# Designing a minibinder against Schistosoma RWD domain-containing protein 1

The target is RWD domain-containing protein 1 from Schistosoma.

Target sequence: MSVEDCENELLALESIYEDKYQLVQTTPRRKIKVNLNGQSDDSLSTKVRCQLLFELTSNYPNKPPKYQILKPENLSDEDISDINIIINEVIERSLGFVMLFDILTEVQEKLDSICSKILIRQRNEAKENEKLYN

Starting minibinder: SAEELAELEAKLAVVQQMLANFEATHGGDYNGAAEALAKTTDPKRRKELEDAMHRYETYRDMLRDAIAKYEEKIAQ

Predicted starting complex, target first:
Amino acid sequence: MSVEDCENELLALESIYEDKYQLVQTTPRRKIKVNLNGQSDDSLSTKVRCQLLFELTSNYPNKPPKYQILKPENLSDEDISDINIIINEVIERSLGFVMLFDILTEVQEKLDSICSKILIRQRNEAKENEKLYN
Amino acid sequence: SAEELAELEAKLAVVQQMLANFEATHGGDYNGAAEALAKTTDPKRRKELEDAMHRYETYRDMLRDAIAKYEEKIAQ
């Protein structure tokens, strides 16, 4: 995978993520920040969010990017642990190939799943409360 | 504005060329991997072929998504 493929990935991410994508730093190493929001229908008021900060090492993608999960909202410690596992699994299978899009896609899918679980839990709690007071 | 539209069209052309170059460079290897996968029963070799095909598909789909975003903005 060439240096050109890394540049192409960043250009594509800028297009795909629009205002959610930020080039935070160019030198000495590129840092990219992407805001991710779990998708839910209009009935879920709880916002499931985080930011992924990537630092591209000098030998990316032959070496893994450094990453941080920033500003988690409505994510439990278990959720964050799962996200770390997901990111490391993508890194392991992708060394030598640009991987930021894969990472972002997998984490987005996890956030969507968490939204679904929160909605189900809230509906179940509402049903149990009705039984208790009726 | 005409300036904003011209900029979007230039970016679209760049990403379209990136996709064309990528497929021209790697499409033969992708097709070869698919043909080999149809004939291979060794689990380790099958996983190697599947991983290679996945990497190609992922990168191609990333570029397709970028193109779709530019086309959407231009249509507006």
């Amino acid at each position: 995978m060439s240096v050109e493929d890394c540049e192409n990935e960043l250009l594509a991410l800028e297009s795909i993520y629009e205002d959610k994508y930020q080039l935070v730093q160019t030198t000495p190493r590129r840092k990219i920040k992407v805001n991710l929001n779990g998708q839910s229908d209009d009935s879920l008021s709880t916002k499931v969010r985080c930011q992924l900060l990537f630092e591209l090492t000098s030998n990316y993608p032959n070496k893994p990017p450094k990453y941080q999960i920033l500003k988690p909202e409505n994510l439990s410690d278990e959720d964050i642990s799962d996200i770390n596992i997901i990111i490391n699994e993508v890194i392991e299978r992708s060394l030598g190939f640009v991987m930021l899009f894969d990472i972002l896609t997998e984490v987005q899918e996890k956030l969507d799943s968490i939204c679904s679980k929160i909605l189900i839990r809230q509906r179940n709690e509402a049903k149990e409360n009705e039984k208790l007071y009726n | 504005s005409a300036e904003e539209l011209a900029e979007l069209e230039a970016k679209l052309a760049v990403v379209q060329q990136m996709l064309a170059n990528f497929e021209a460079t790697h499409g033969g290897d992708y097709n070869g991997a698919a043909e080999a996968l149809a004939k291979t029963t060794d689990p380790k070799r099958r996983k190697e072929l599947e991983d290679a095909m996945h990497r190609y598909e992922t990168y191609r789909d990333m570029l397709r998504d970028a193109i779709a975003k530019y086309e959407e903005k231009i249509a507006q």

Nothing here has been measured: every structure and every effect on binding is a model's prediction.

## 1. L63Q and Y70W

What are L63Q and Y70W together likely to do to binding? Likely nothing, so the starting design remains the current lead.

On the binder's second helix, Gln63 only grazes the target, as leucine did. Trp70 keeps tyrosine's contact with target Ser15 and also reaches Leu11. Elsewhere, binder Lys11 gains a salt bridge to target Glu14, and packing shifts around target Leu11 and is lost between binder Lys69 and target Ile16. Gains and losses may cancel.

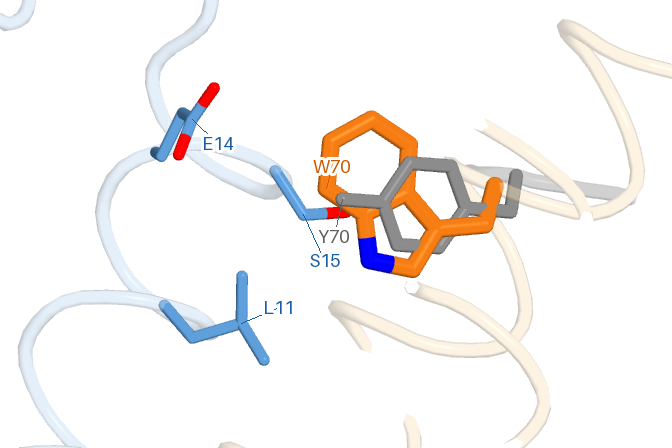
Y70W beside target Leu11, Glu14 and Ser15, with the old side chain gray, the new one orange and the target's residues blue. Throughout, dashed lines are the polar contacts of just the one model drawn; the discussion ignores those that don't recur across predictions.

## 2. M62R

Does the M62R mutant show enhanced predicted affinity over the current lead? No, diminished.

Binder Met62, in the second helix, lies against target Glu9, Ala12 and Phe101. With arginine, no reliable bound arrangement emerges. A positive charge might seem to suit Glu9, but this partly hydrophobic site probably prefers a flexible, uncharged chain.

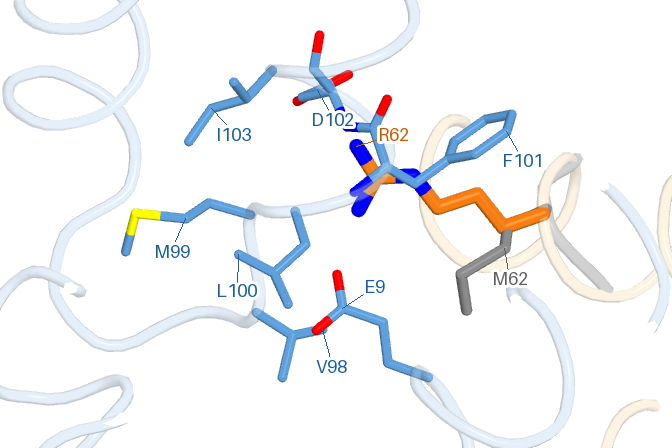
M62R laid onto the earlier design's pose, near target Glu9, Val98, Phe101 and Asp102.

## 3. R55K

We need a binder at least as good as the current lead. Is R55K predicted to clear that bar? No, it falls short.

Arg55, on the binder's second helix, rests against Phe97 in a target loop. Lysine keeps the charge, yet the mutant cannot be placed with confidence. Arginine's longer reach and flat guanidinium group may be what suits this aromatic neighbor.

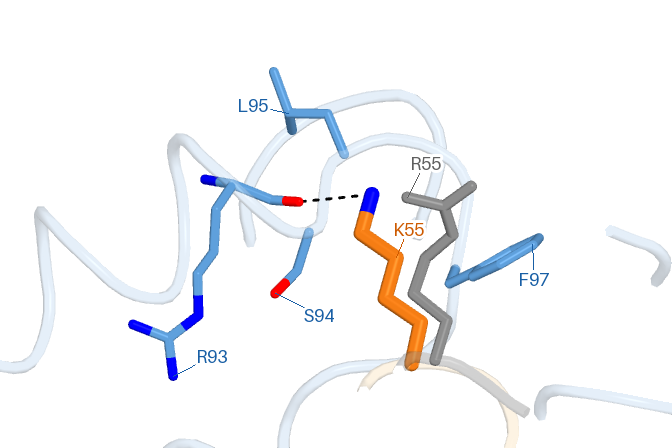
R55K near target Arg93, Ser94 and Phe97.

## 4. V14R

What is V14R likely to do to binding? Likely enhance it, and this mutant becomes the current lead.

Val14, on the binder's first helix, only brushes target Leu11. Arginine settles against it, while binder Met18 gives up its own contact there. The longer hydrocarbon stem plausibly covers the leucine while leaving the charged tip in water.

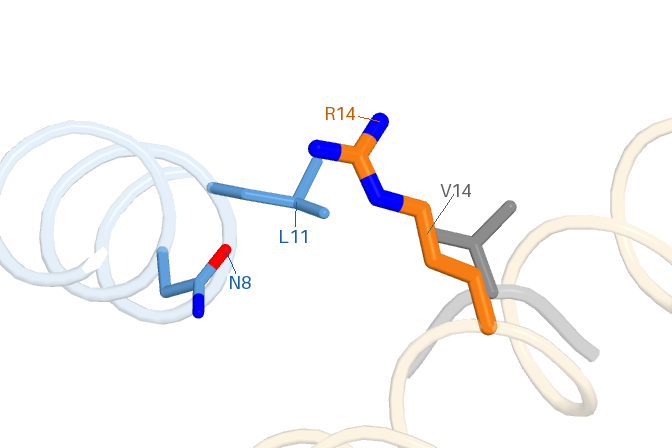
V14R beside target Asn8 and Leu11.

## 5. A66N

Is the A66N mutant predicted to bind more tightly than the current lead? No, much more weakly.

Binder Ala66 nestles against target Ala12 and Ile16, and its backbone hydrogen-bonds to Ser15. Asparagine leaves the model without a convincing complex. The two helices approach closely here, probably too closely for a larger, polar side chain.

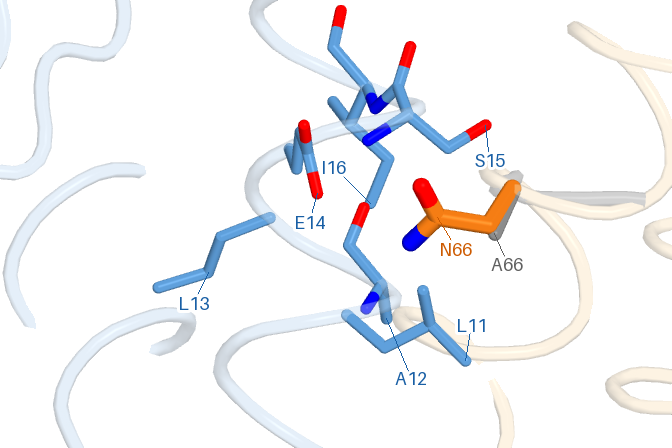
A66N laid onto the earlier design's pose, near target Ala12, Ser15 and Ile16.

## 6. I67V

Can I67V at least match the current lead? No, it is predicted to fall short.

Neither side chain at this second-helix position touches the target consistently. Even so, binder Ala66 loses its contact with target Ile16, and binder Lys69 its salt bridge to Glu18. Removing a methylene may loosen the binder's own packing and shift these neighbors.

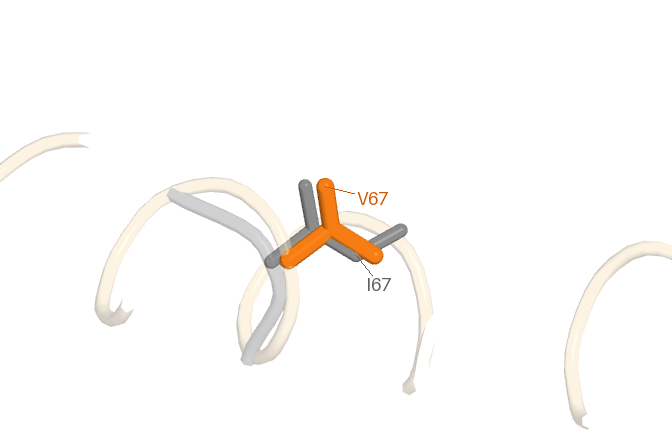
I67V, with no target residue near enough to be drawn.

## 7. K69G

What should we expect K69G to do to binding? Likely diminish it.

Binder Lys69 lies against target Ser15 and forms a salt bridge with Glu18. Glycine scarcely reaches Ser15 and cannot pair with the acid. A new salt bridge from binder Lys11 to target Glu14 apparently does not make up for this.

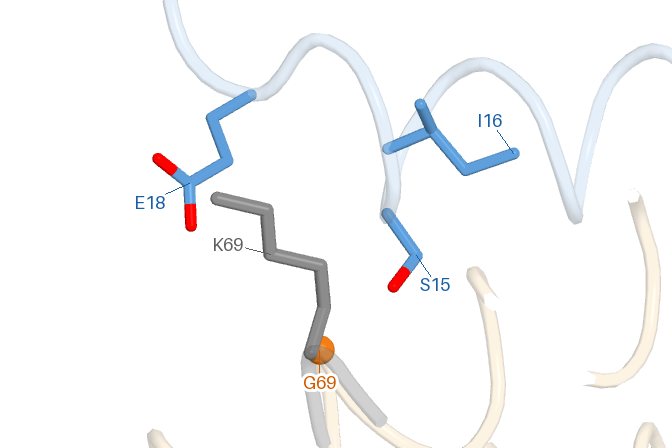
K69G near target Ser15, Ile16 and Glu18.

## 8. D51E and K69L

Do D51E and K69L together enhance predicted affinity over the current lead? No, they diminish it greatly.

Binder Asp51 has only a glancing contact with target Arg93, whereas Lys69 pairs with target Glu18. The mutant has no dependable binding pose. Leucine cannot form that salt bridge, which makes it the likelier cause, but the two replacements cannot be separated here.

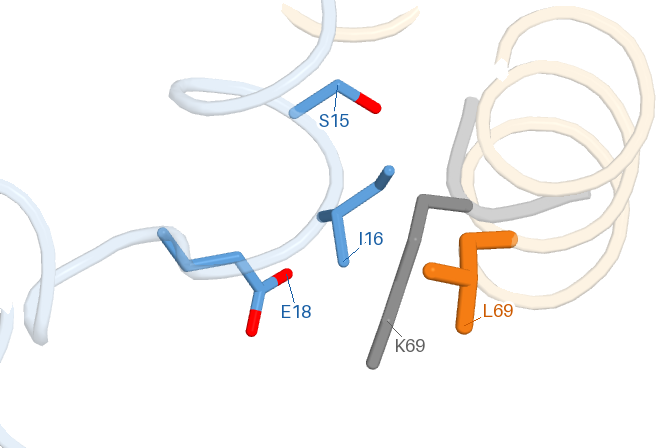
K69L near target Ser15, Ile16 and Glu18.

## 9. T58I

Suppose we accept nothing weaker than the current lead. Does T58I qualify? Yes, it is predicted to surpass it by a wide margin. The current lead now carries V14R and T58I.

On the binder's second helix, threonine and isoleucine both sit against target Phe101 and Asp102. Exchanging a hydroxyl for more hydrocarbon probably gives the phenylalanine ring a better partner. Binder His54 also comes into contact with Asp102.

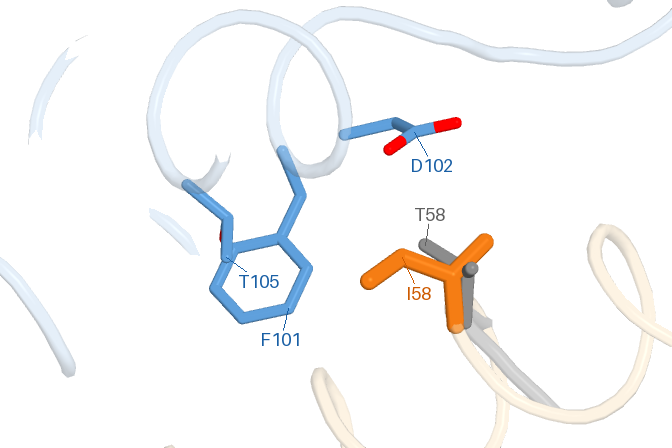
T58I beside target Phe101, Asp102 and Thr105.

## 10. Y70R

How is Y70R likely to affect binding? It is likely to diminish it sharply.

Binder Tyr70 covers target Ser15, and with arginine the model finds no trustworthy pose. Recall that tryptophan was tolerated here, alongside L63Q. The site seems to favor an aromatic ring over a flexible, charged chain.

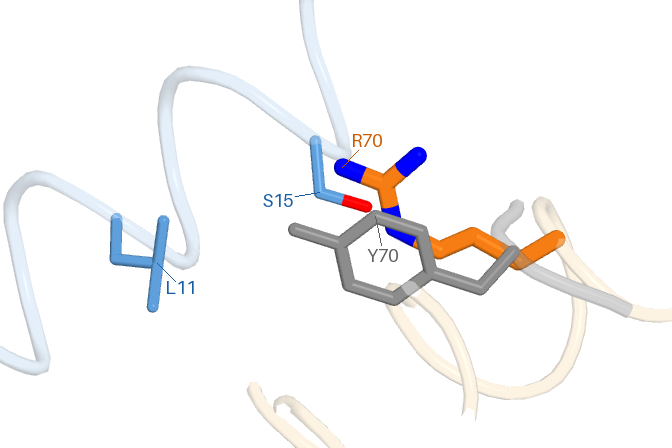
Y70R near target Leu11 and Ser15.

## 11. V15L and Q16E

Does the mutant with V15L and Q16E show higher predicted affinity than the current lead? No, lower.

Both replacements lie in the binder's first helix. Leu15 presses against target Leu11, which valine only skims, while position 16 makes no lasting target contact as glutamine or glutamate. The contacts do not explain the decline, and either replacement could be responsible.

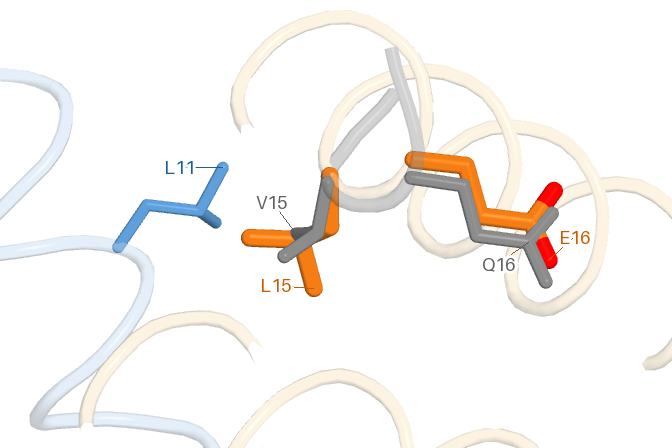
V15L and Q16E, with target Leu11.

## 12. V15L and T40S

Do V15L and T40S together meet the standard of the current lead? No, predicted binding falls short.

Binder Leu15 again reaches target Leu11. Position 40, in a binder loop, has no steady target contact either way, and binder Lys73 stops packing against target Glu18. Suspicion falls on the shared V15L, though neither pair isolates it.

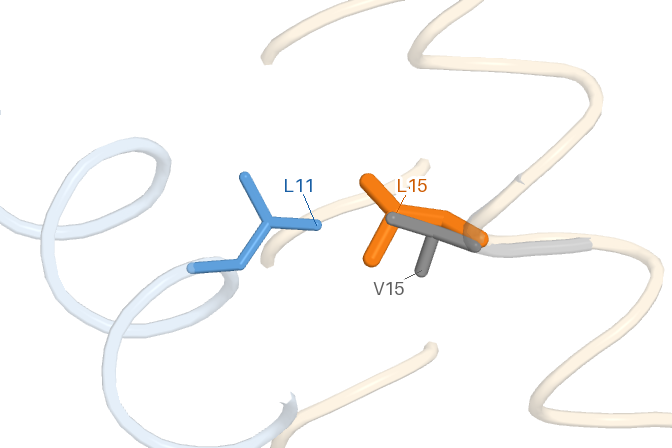
V15L beside target Leu11.

## 13. I67V

What is I67V likely to do now that the current lead contains T58I? Likely diminish binding, this time severely.

Position 67 still makes no steady contact with the target. Binder Ala66 again loses target Ile16, and binder His54 loses Asp102. Seeing a decline in two backgrounds supports the idea that isoleucine helps hold the binding helix in place.

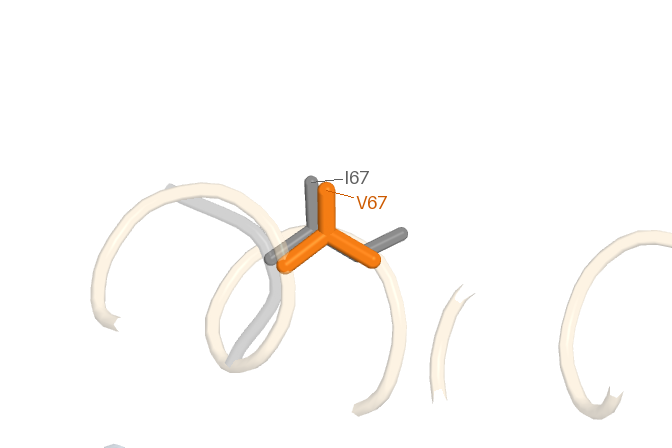
I67V, with no target residue in drawing range.

## 14. V15L

Does V15L alone enhance predicted affinity over the current lead? No, it diminishes it.

Binder Leu15 contacts target Leu11 and binder Ile58 gains Thr105, but binder Lys73 loses its packing on target Glu18. V15L is therefore unfavorable by itself. The larger side chain may nudge the binder out of position, although the contacts leave the cause uncertain.

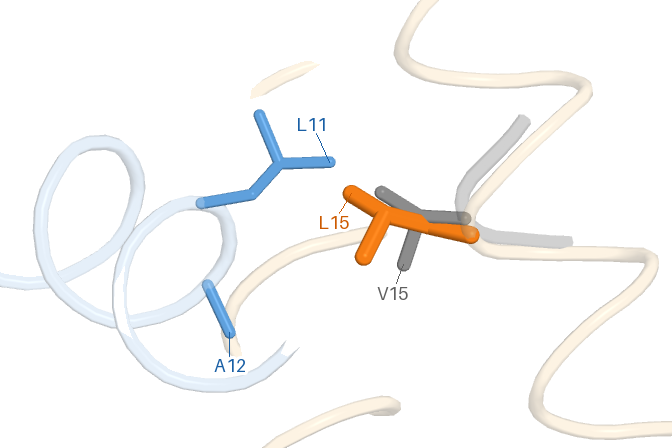
V15L near target Leu11 and Ala12.

## 15. K69G

With T58I in place, is K69G at least as good as the current lead? No, it is predicted to fall far short.

Binder Lys69 here packs against target Ser15 and Glu18 and forms a salt bridge with the latter. Glycine keeps only a faint touch on Ser15. Binder Lys11 and Val15 gain contacts with target Glu14 and Leu11, respectively, but these seem poor compensation. Glycine may also destabilize the helix.

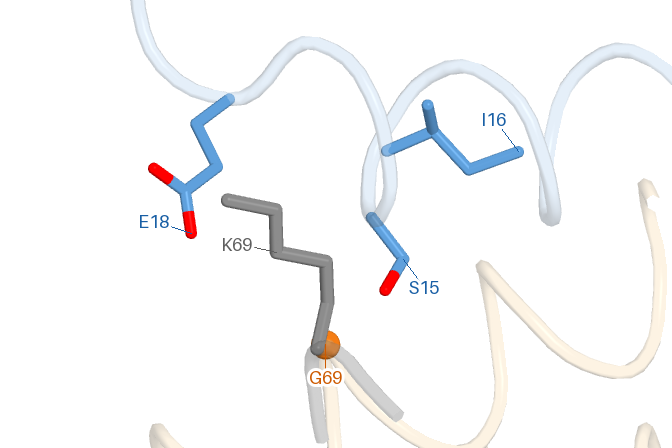
K69G beside target Ser15, Ile16 and Glu18.

## 16. K69H

What is K69H likely to do to binding? Likely diminish it greatly.

Binder His69 stays against target Ser15 and hydrogen-bonds to its backbone, but the salt bridge to Glu18 disappears. Binder His54, Ala66 and Lys73 each lose a packing contact too. Histidine is shorter and mostly uncharged, so, like glycine and leucine, it probably cannot replace lysine's long reach to the acid.

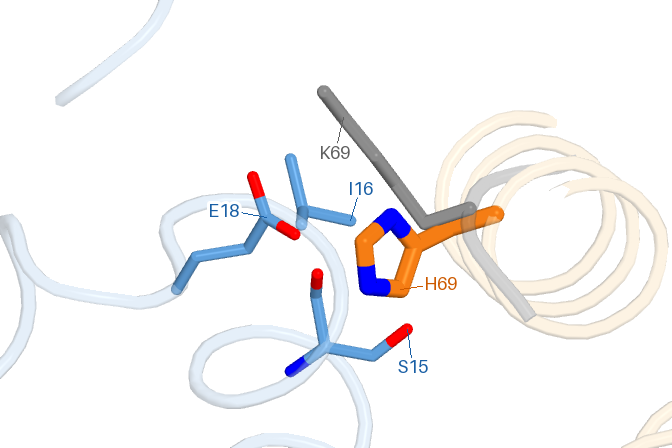
K69H near target Ser15, Ile16 and Glu18.

## 17. D61L and D65L

Does the mutant with D61L and D65L show enhanced predicted affinity over the current lead? Yes, enhanced, and both replacements are kept.

They sit one turn apart on the binder's second helix. Asp61 hardly meets target Phe101, whereas Leu61 packs against it. Asp65 contacts target Ile16, and Leu65 spans both Ile16 and Phe101. Binder Met62 also gains Ile16, and binder Val15 gains Leu11. Leucines plausibly suit this hydrophobic patch better than carboxylates, though neither replacement can be credited alone.

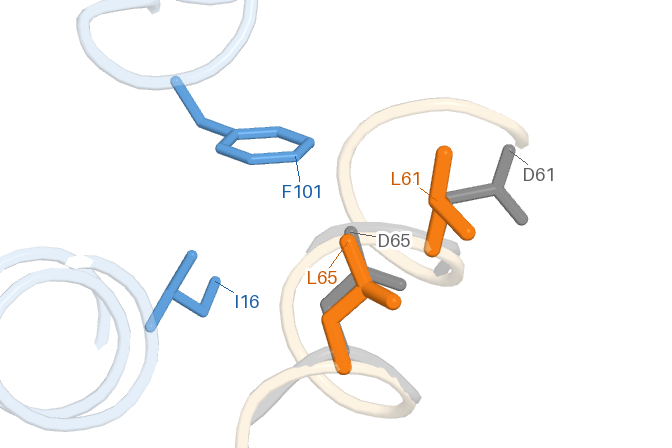
D61L and D65L beside target Ile16 and Phe101.

## The resulting design

The best design overall carries V14R, T58I, D61L and D65L. Its predicted binding is far better than that of the starting design, and its interface is modelled with confidence.

Final sequence: SAEELAELEAKLARVQQMLANFEATHGGDYNGAAEALAKTTDPKRRKELEDAMHRYEIYRLMLRLAIAKYEEKIAQ

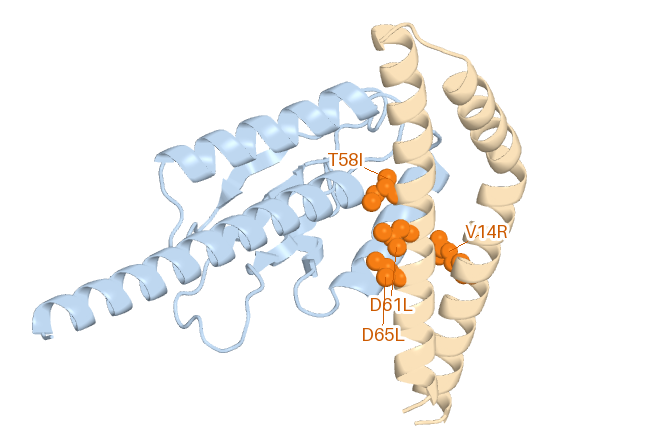
The whole final complex, with the target pale blue, the binder pale orange and side chains that differ from the start as orange spheres.

## What does this target want from a binder?

The predictions favor a hydrophobic face on the binder's second helix. Ile58, Leu61, Met62 and Leu65 gather around target Phe101, with the last two also covering Ile16. Beside them, position 66 seems to need a small residue such as alanine.

Around that center, they favor binder Lys69 paired with target Glu18, an acid that binder Lys73 also engages, and an aromatic residue at 70 over target Ser15. At the other end, binder Arg55 lies against target Phe97 and hydrogen-bonds to the backbone of Arg93. Binder His54 hydrogen-bonds to target Arg93 and Asp102, and binder Tyr59 contacts Val98, though neither was varied. On the first helix, Arg14 and Val15 are favored against target Leu11.

The predictions argue against arginine at binder position 62 or 70, asparagine at 66, lysine at 55 and giving up the lysine at 69. They also disfavor enlarging binder Val15 to leucine, despite the closer contact, and trimming Ile67 to valine, even though it has no steady contact with the target.